# Tuning a nanobody against a Bacillales HIT family protein

The target is a HIT family protein from Bacillales, possibly one domain of it: MDCVICKKHEESQMNIYEDENWIISPGTFDSHLKGYLFMEPKRHIENWTEFKPEELSEVGLLISKIEFGLKKLIDLERLYVLTISEQVRHIHFHLIPRIKIFEKKGISLIEQATQQKDVKEYMNKEEYDRFISEIRNCL

The starting nanobody, numbered straight along the chain: QVQLVESGGGLVQPGGSLRLSCAASRSVSRFYLMGWYRQAPGKERESVASHRYGKPIYYADSVKGRFTISRDNAKNTVYLQMNSLKPEDTAVYYCTTILLYNEQPSWGQGTQVTVSS

In silico complex, binder last:
């Protein structure tokens, strides 16, 4: 298997959510964005047209479920859903939380999430781990 | 960005060896690409050794058999072992990586390697 996401799925044991078709996992700690998550199909899919109907039917429902859970735990103003997959071609979704009181939004928030650029508010590992536990219980 | 800090450069005689290290600020185990580039004065930056996940390691023809890329995931460190060094290997050597989810490359500041008698 030449896919790092497929390998991650085989090795991962700390998923936030998993069903037959989808895995949701914690976002990058160094982005310091409480609520940043990844949503990925289990099957190696590179193009939208390759999804099966049952896989597609869950996408909107999962995004809505995640937003609902996030709103219980953080002051969420907007959930960004971003897919690029230009390098690692296995389709993956960045679920990027725009928190109401924080200054960053739009492109600069996406850069903080994906590139850890201009991080201003840091969370420690304990906060990160606690959030993972909490969101897992909400889904 | 993941921070990459190169070390291990210096002055060495022809035929000598150096090992470059690239310390990363976080895990490098899940990547799309990691590698070493170099830039000699007046020349374009060139790929020396690179590893795309799940693919054979690439080496430039000019270094094949003499240079070896490796990594130690426990230490978040990428290495370039350089043997049988030649004056034409003189350059600034840069570490680069594209980690899973970063969507663009990160670069180190570079370390100077000078091969001269």
């Amino acid at each position: 298997m030449d896919c790092v996401i497929c390998k991650k799925h085989e090795e991962s044991q700390m998923n936030i959510y998993e069903d037959e078709n989808w895995i949701i996992s914690p976002g990058t700690f160094d982005s310091h964005l409480k609520g940043y998550l990844f949503m990925e199909p289990k099957r190696h899919i590179e193009n939208w047209t390759e999804f099966k109907p049952e896989e597609l039917s869950e996408v909107g429902l999962l995004i809505s479920k995640i937003e609902f859970g996030l709103k219980k735990l953080i002051d969420l103003e907007r959930l960004y859903v971003l897919t690029i997959s230009e390098q690692v071609r296995h389709i993956h979704f960045h679920l990027i939380p725009r928190i109401k009181i924080f200054e960053k939004k739009g492109i600069s928030l996406i850069e903080q999430a994906t590139q850890q650029k201009d991080v201003k508010e840091y969370m420690n590992k304990e906060e990160y781990d606690r959030f993972i536990s909490e969101i897992r219980n909400c889904l | 960005q993941v921070q990459l800090v190169e070390s291990g450069g210096g002055l060495v005689q022809p035929g000598g060896s150096l090992r470059l290290s690239c310390a990363a600020s976080r895990s490098v185990s899940r990547f799309y690409l990691m590698g070493w580039y170099r830039q000699a004065p007046g020349k374009e930056r060139e790929s020396v050794a690179s590893h795309r996940y799940g693919k054979p390691i690439y080496y430039a023809d000019s270094v094949k058999g003499r240079f070896t890329i490796s990594r130690d995931n426990a230490k978040n460190t990428v290495y370039l072992q350089m043997n049988s060094l030649k004056p034409e290997d003189t350059a600034v050597y840069y570490c680069t990586t594209i980690l899973l989810y970063n969507e663009q490359p990160s670069w180190g500041q570079g370390t100077q390697v000078t091969v001269s008698s």

Every structure and every outcome here is computed; none of it has been measured in an assay.

## Y53M

Let's begin in CDR2, where Y53 becomes methionine. Where does the Y53M variant stand against the reference, which for now is the starting design? Far behind it, by prediction. In the reference, the Y53 ring lies against D2, C3, V4 and K7 of the target. M53 keeps only V4. Binder residue R30 also loses its contacts with V4 and K8, though Y32 gains some. A likely reason is that a slim, flexible side chain can't cover what a broad aromatic ring covers. The reference stays as it is.

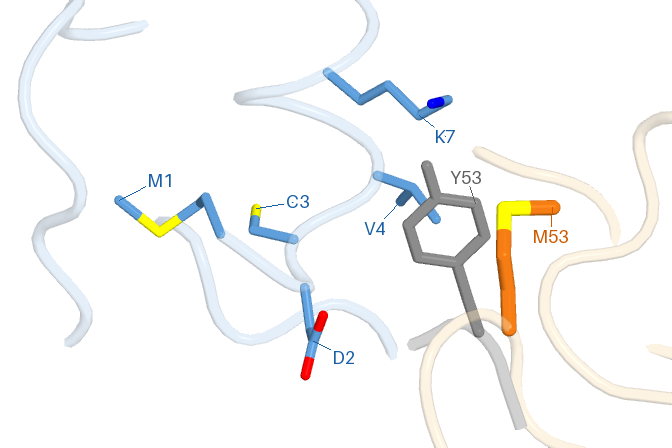
Y53M, with the old side chain in gray, the new one in orange and target residues M1, D2, C3, V4 and K7 in blue. In every panel, a dashed line is a polar contact in that particular model; the text follows the consensus of the predictions, so the two can differ.

## Y32S

Now CDR1, and a big residue made small: Y32 becomes serine. What does that do to predicted binding? Improvement. Y32 touches the target's Q87 and V88. S32 gives up V88, stays against Q87 and hydrogen-bonds to its backbone. Perhaps a small polar side chain simply suits this spot better than a bulky ring. Y32S is carried forward, so the reference now has S32.

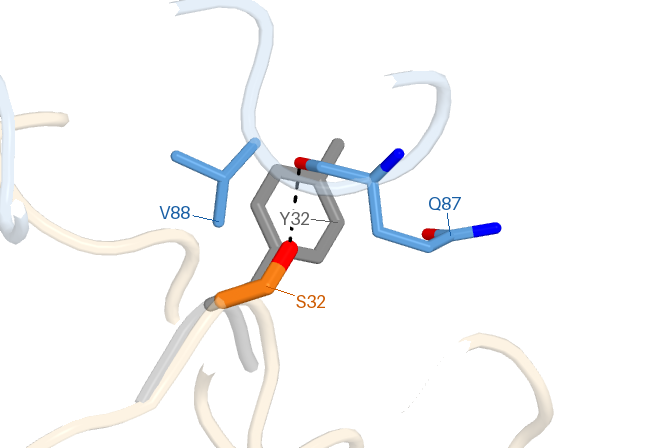
Y32S, shown with target residues Q87 and V88.

## R30F

Next door, R30 trades its positive charge for a phenylalanine ring. Would you keep R30F or drop it? Either way; predicted binding hardly shifts, and the reference stands. R30 lies over the target's V4 and K8, and F30 covers those two plus K7 and E11. Why no gain from the wider reach? The contacts don't say. They do suggest that bulk can do this job without a charge.

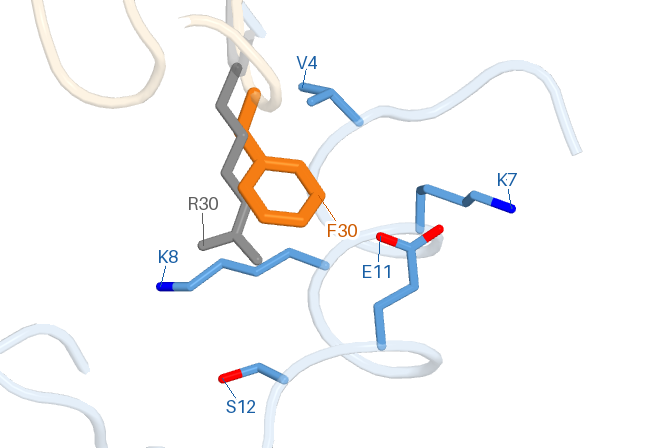
R30F, shown with target residues V4, K7, K8, E11 and S12.

## N102S

What about CDR3, where N102 shrinks to serine? Where does that variant stand? About level with the reference, according to the model, so it isn't carried forward. N102 hydrogen-bonds to the backbone of the target's T114 and to Q116. S102 loses both, and its own backbone bonds to Q115 instead. Meanwhile the binder's E103 picks up bonds to the backbone of S85, E86 and Q87. The new bonds may offset the lost ones.

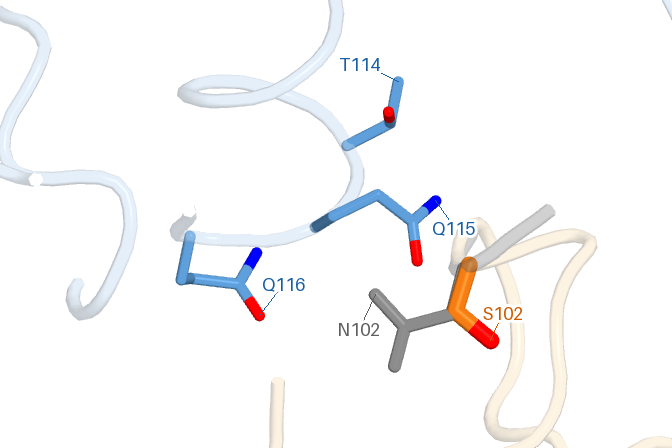
N102S, shown with target residues T114, Q115 and Q116.

## E103N

One step along, E103 becomes asparagine: still polar, but no longer charged. The consequence? Decline, and the prediction makes it a large one. In the reference, E103 touches the target's I84 and T114 and hydrogen-bonds to H94. For N103 the model can't settle on a reliable placement, so there are no new contacts to read. The lost negative charge, close to a histidine, is a plausible cause. E103 stays.

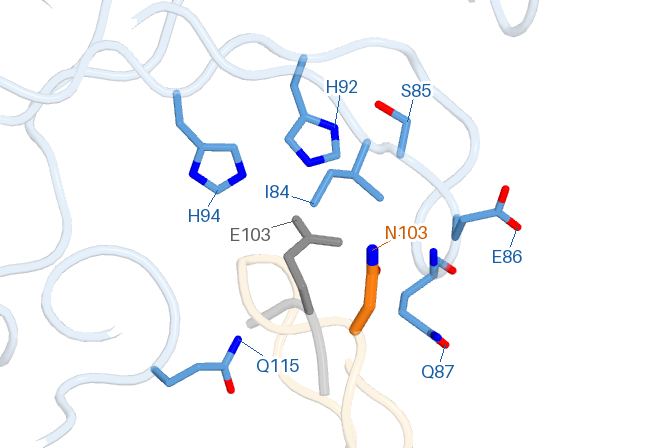
E103N, laid onto the earlier design's pose, with target residues I84, S85, E86, Q87, H92, H94 and Q115.

## R26T

Back in CDR1, R26 forms a salt bridge with the target's D30 and a hydrogen bond with Q116. Suppose threonine replaces it: keep it or drop it? Either way; predicted binding stays about the same, and the reference keeps R26. T26 still manages a hydrogen bond to D30, and the backbone of the binder's Q104 gains one to Q115. Perhaps the salt bridge adds little because it sits among polar partners that a neutral side chain can also satisfy.

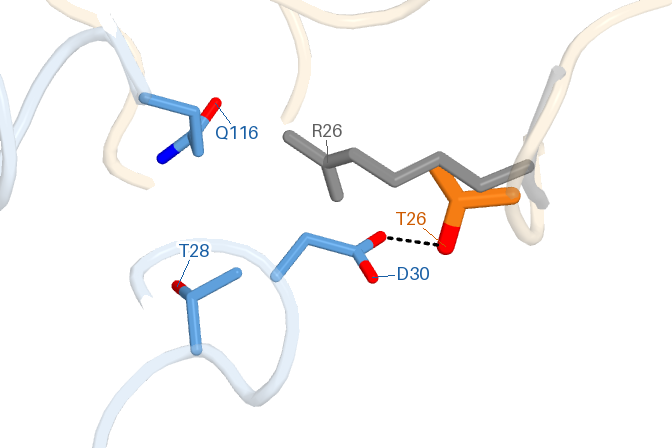
R26T, shown with target residues T28, D30 and Q116.

## S32E

We return to position 32, this time swapping serine for a longer, charged glutamate. Where does S32E stand? Behind the reference, the model says. S32 hydrogen-bonds to the backbone of the target's Q87. E32 loses that bond, though it touches both Q87 and V88. Elsewhere E103 gains contacts with H92 and H94, while R30 loses V4. More contact, then, but weaker predicted binding: the longer side chain may be a poor fit here. S32 remains.

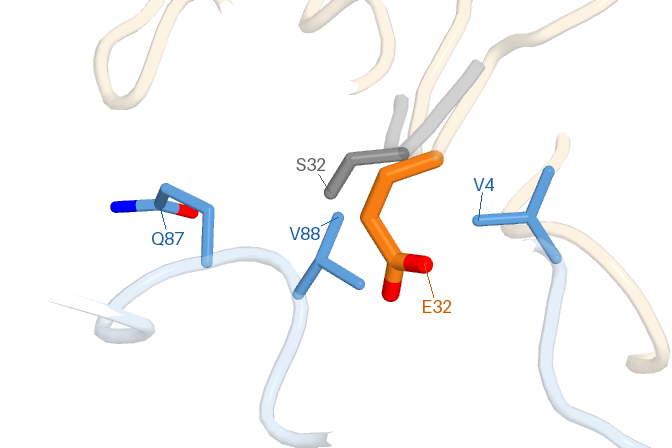
S32E, shown with target residues V4, Q87 and V88.

## Y53M, now beside S32

We have seen this edit already, but the reference has changed since. With S32 in place, what is the consequence of Y53M? Decline, again only as predicted, and this time plain rather than large. Y53 touches the target's D2, C3 and V4; M53 keeps V4 alone. S32 also loses its bond to the Q87 backbone. The earlier inference still fits: methionine covers less than the aromatic ring does. Y53 stays.

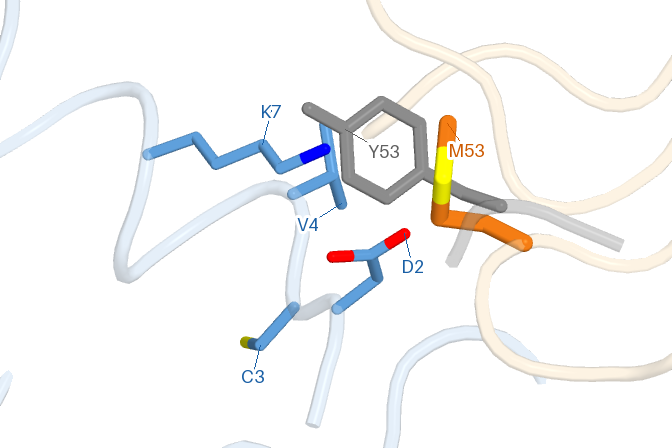
Y53M in the S32 background, shown with target residues D2, C3, V4 and K7.

## R30G

Phenylalanine was tolerated at position 30. What if there is no side chain at all? Would you keep R30G? Drop it; predicted binding suffers badly. R30's contacts with the target's V4 and K8 vanish, and G30 has no steady contact of its own. S32 lets go of Q87, and N102 loses its bond to the T114 backbone, while R52 and E103 gain bonds. The round fits the idea that position 30 needs bulk. The reference is unchanged.

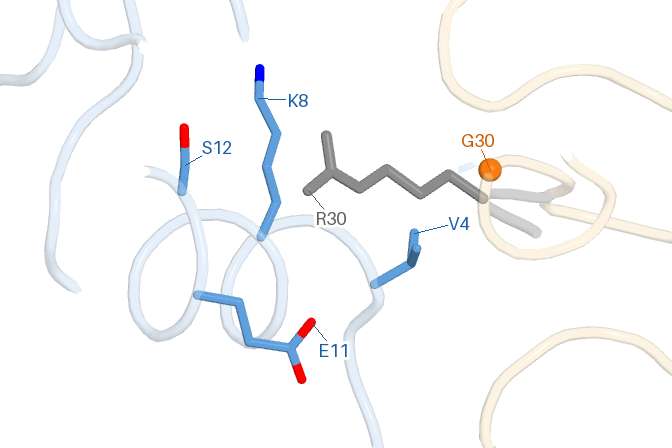
R30G, shown with target residues V4, K8, E11 and S12.

## Y101F

Here is a subtle one in CDR3: Y101 loses its hydroxyl group and nothing else. Where does Y101F stand? Far behind the reference in the prediction. Y101 hydrogen-bonds to the target's K8 and E40 and lies against F38, E40 and H92. F101 gets no dependable placement from the model. Since the ring is still there, the missing hydroxyl is the natural suspect. Y101 is retained.

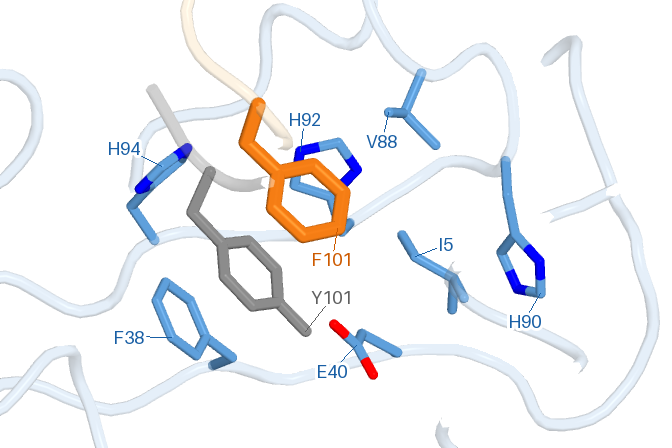
Y101F, laid onto the earlier design's pose, with target residues I5, F38, E40, V88, H90, H92 and H94.

## Q104I

At the end of this CDR3 stretch, polar Q104 becomes greasy isoleucine. In a word? Improvement, so the model predicts. Both side chains rest against the target's Q115, but I104 adds a hydrogen bond from its backbone. E103 also gains bonds to Q87 and Q115, while S32 loses its bond to the Q87 backbone. Is the new backbone bond the reason? Not by itself, perhaps: Q104 made the same bond in the R26T and Y53M rounds without a predicted gain. Q104I is carried forward, so the reference now has S32 and I104.

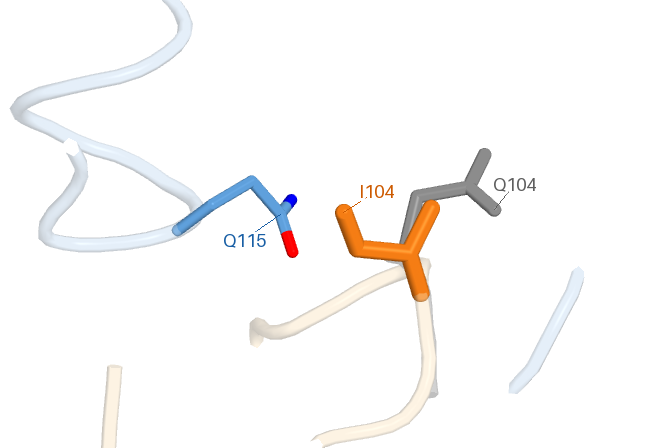
Q104I, shown with target residue Q115.

## Y101L

If phenylalanine fails at 101, might leucine do? Keep Y101L or drop it? Drop it; predicted binding falls sharply. Leucine has neither the ring nor the hydroxyl, so it can't replace tyrosine's bonds to the target's K8 and E40. Again the model finds no trustworthy placement for the new residue. Y101 stays in the reference.

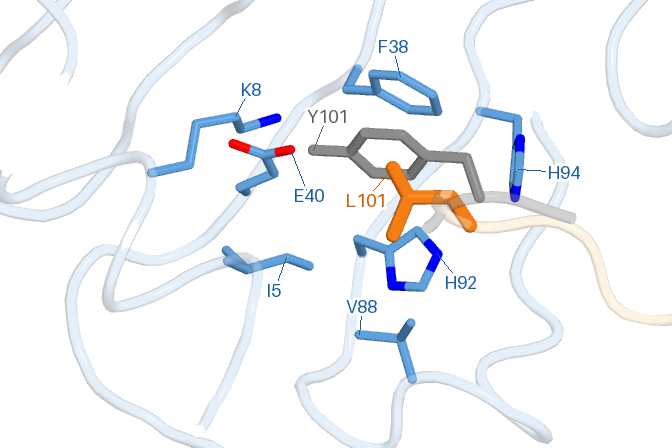
Y101L, shown with target residues I5, K8, F38, E40, V88, H92 and H94.

## E103M

Now E103 again, replaced by methionine: similar in length, but uncharged. Where does it stand? Far behind the reference, as modelled. E103 now touches the target's I84 and Q87, with hydrogen bonds to Q87 and Q115. M103 reaches L82, I84, H94 and T114 and keeps the backbone bond to Q115, but the Q87 bonds are gone. The whole pose shifts, and R30 loses V4 and K8. Greasy contact doesn't seem to make up for the lost charge. E103 remains.

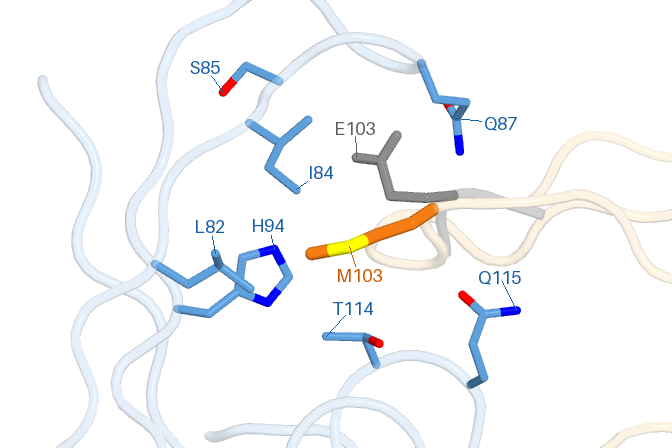
E103M, shown with target residues L82, I84, S85, Q87, H94, T114 and Q115.

## E103T

Would a small polar residue do better there? Describe E103T: decline, a plain one in the model's view. T103 touches the target's T114 and hydrogen-bonds to Q115 through both backbone and side chain, but it loses I84 and Q87. S32 regains its bond to the Q87 backbone, and N102 loses Q116. Threonine can hydrogen-bond, but like asparagine and methionine it carries no negative charge. The reference holds.

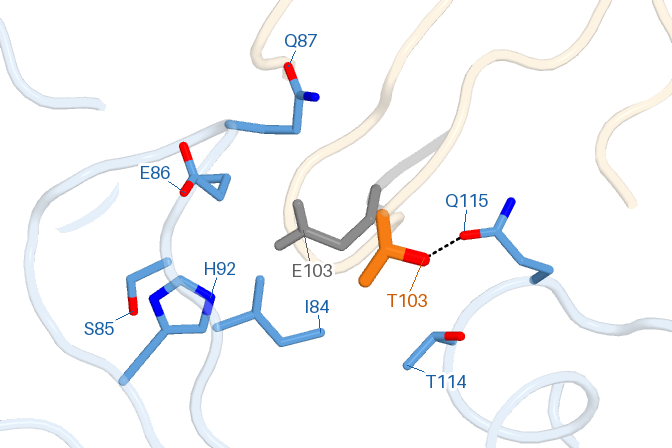
E103T, shown with target residues I84, S85, E86, Q87, H92, T114 and Q115.

## S32N

Asparagine is polar like serine, only somewhat larger. Keep S32N or drop it? Drop it; binding is predicted to suffer. S32 touches the target's Q87, and N32 touches Q87 and V88, while the binder's L100 loses V88. The extra size may crowd its neighbor. S32 stays.

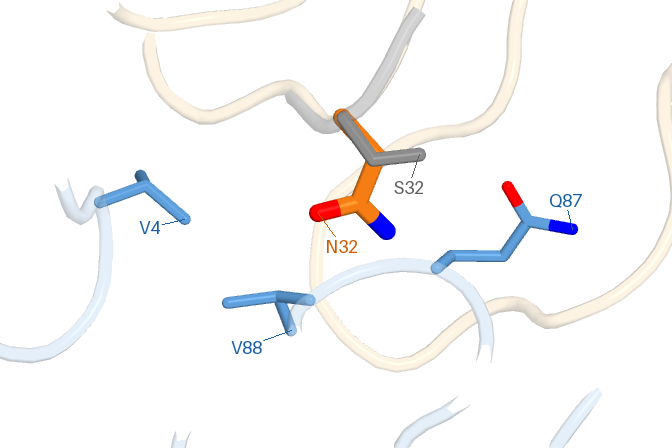
S32N, shown with target residues V4, Q87 and V88.

## E103Y

One more for position 103: a large aromatic ring. Where does E103Y stand? Far behind the reference, by prediction. The model gives Y103 no reliable placement, so E103's contacts with the target's I84, Q87 and Q115 have no clear replacement. Tyrosine is also uncharged, which fits the earlier inference. E103 stays.

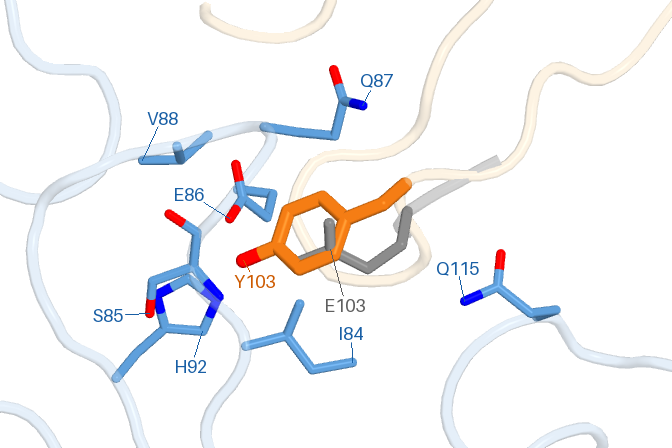
E103Y, laid onto the earlier design's pose, with target residues I84, S85, E86, Q87, V88, H92 and Q115.

## Y53F

Removing the hydroxyl was costly at 101. Is it costly at 53? The consequence of Y53F is none: predicted binding stays about the same, and the reference keeps Y53. F53 still covers the target's D2, C3 and V4, and touches K7 too. The ring seems to matter here more than the hydroxyl.

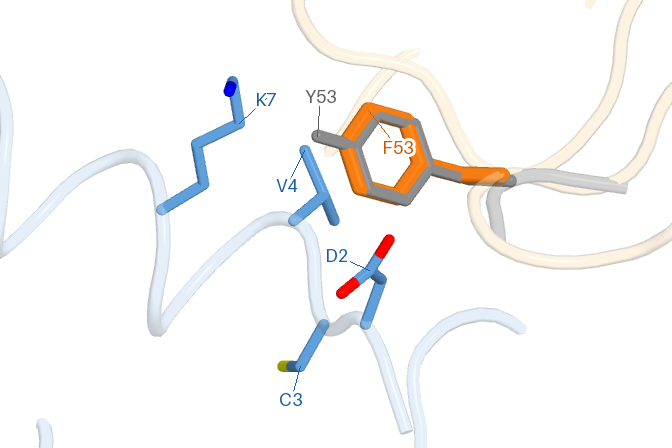
Y53F, shown with target residues D2, C3, V4 and K7.

## The design that comes through

The best design is the start plus two edits, Y32S and Q104I, and it is predicted to bind far better than the start: QVQLVESGGGLVQPGGSLRLSCAASRSVSRFSLMGWYRQAPGKERESVASHRYGKPIYYADSVKGRFTISRDNAKNTVYLQMNSLKPEDTAVYYCTTILLYNEIPSWGQGTQVTVSS

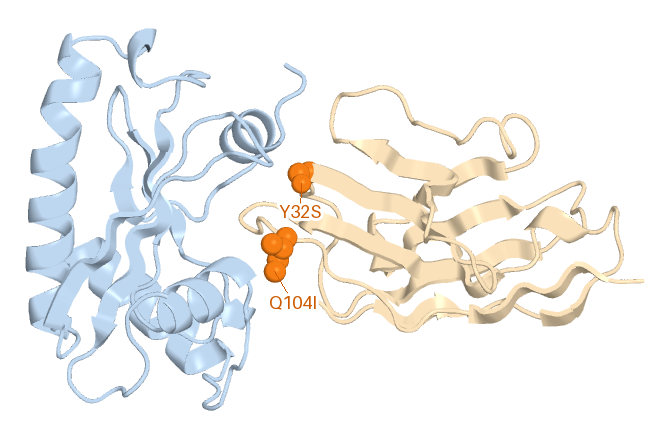
The whole final complex, with the target in pale blue, the binder in pale orange and the side chains that differ from the start as orange spheres.

## What this target wants from a binder

So what do the predictions favor? First, a tyrosine at 101, bonded to the target's K8 and E40 and resting against F38 and H92. Neither phenylalanine nor leucine replaces it.

Second, a glutamate at 103, near I84, Q87 and Q115. Asparagine, methionine, threonine and tyrosine all do worse, and the lost negative charge is the simplest shared explanation.

Third, an aromatic ring at 53, over D2, C3 and V4. Tyrosine and phenylalanine are about equal, while methionine falls short in both backgrounds.

Fourth, a side chain with some bulk at 30, over V4 and K8. Arginine and phenylalanine both serve; glycine doesn't.

At 32, beside Q87, keep it small: serine is favored over tyrosine, glutamate and asparagine. At 104, against Q115, isoleucine is favored over glutamine, though that rests on a single comparison. Positions 26 and 102 look more forgiving, since threonine and serine, respectively, change little there.

What should you avoid? Removing the charge at 103, the hydroxyl at 101 or the bulk at 30. And be wary of counting contacts: S32E and S32N both touch more of the target than serine does, and both are predicted to bind less well.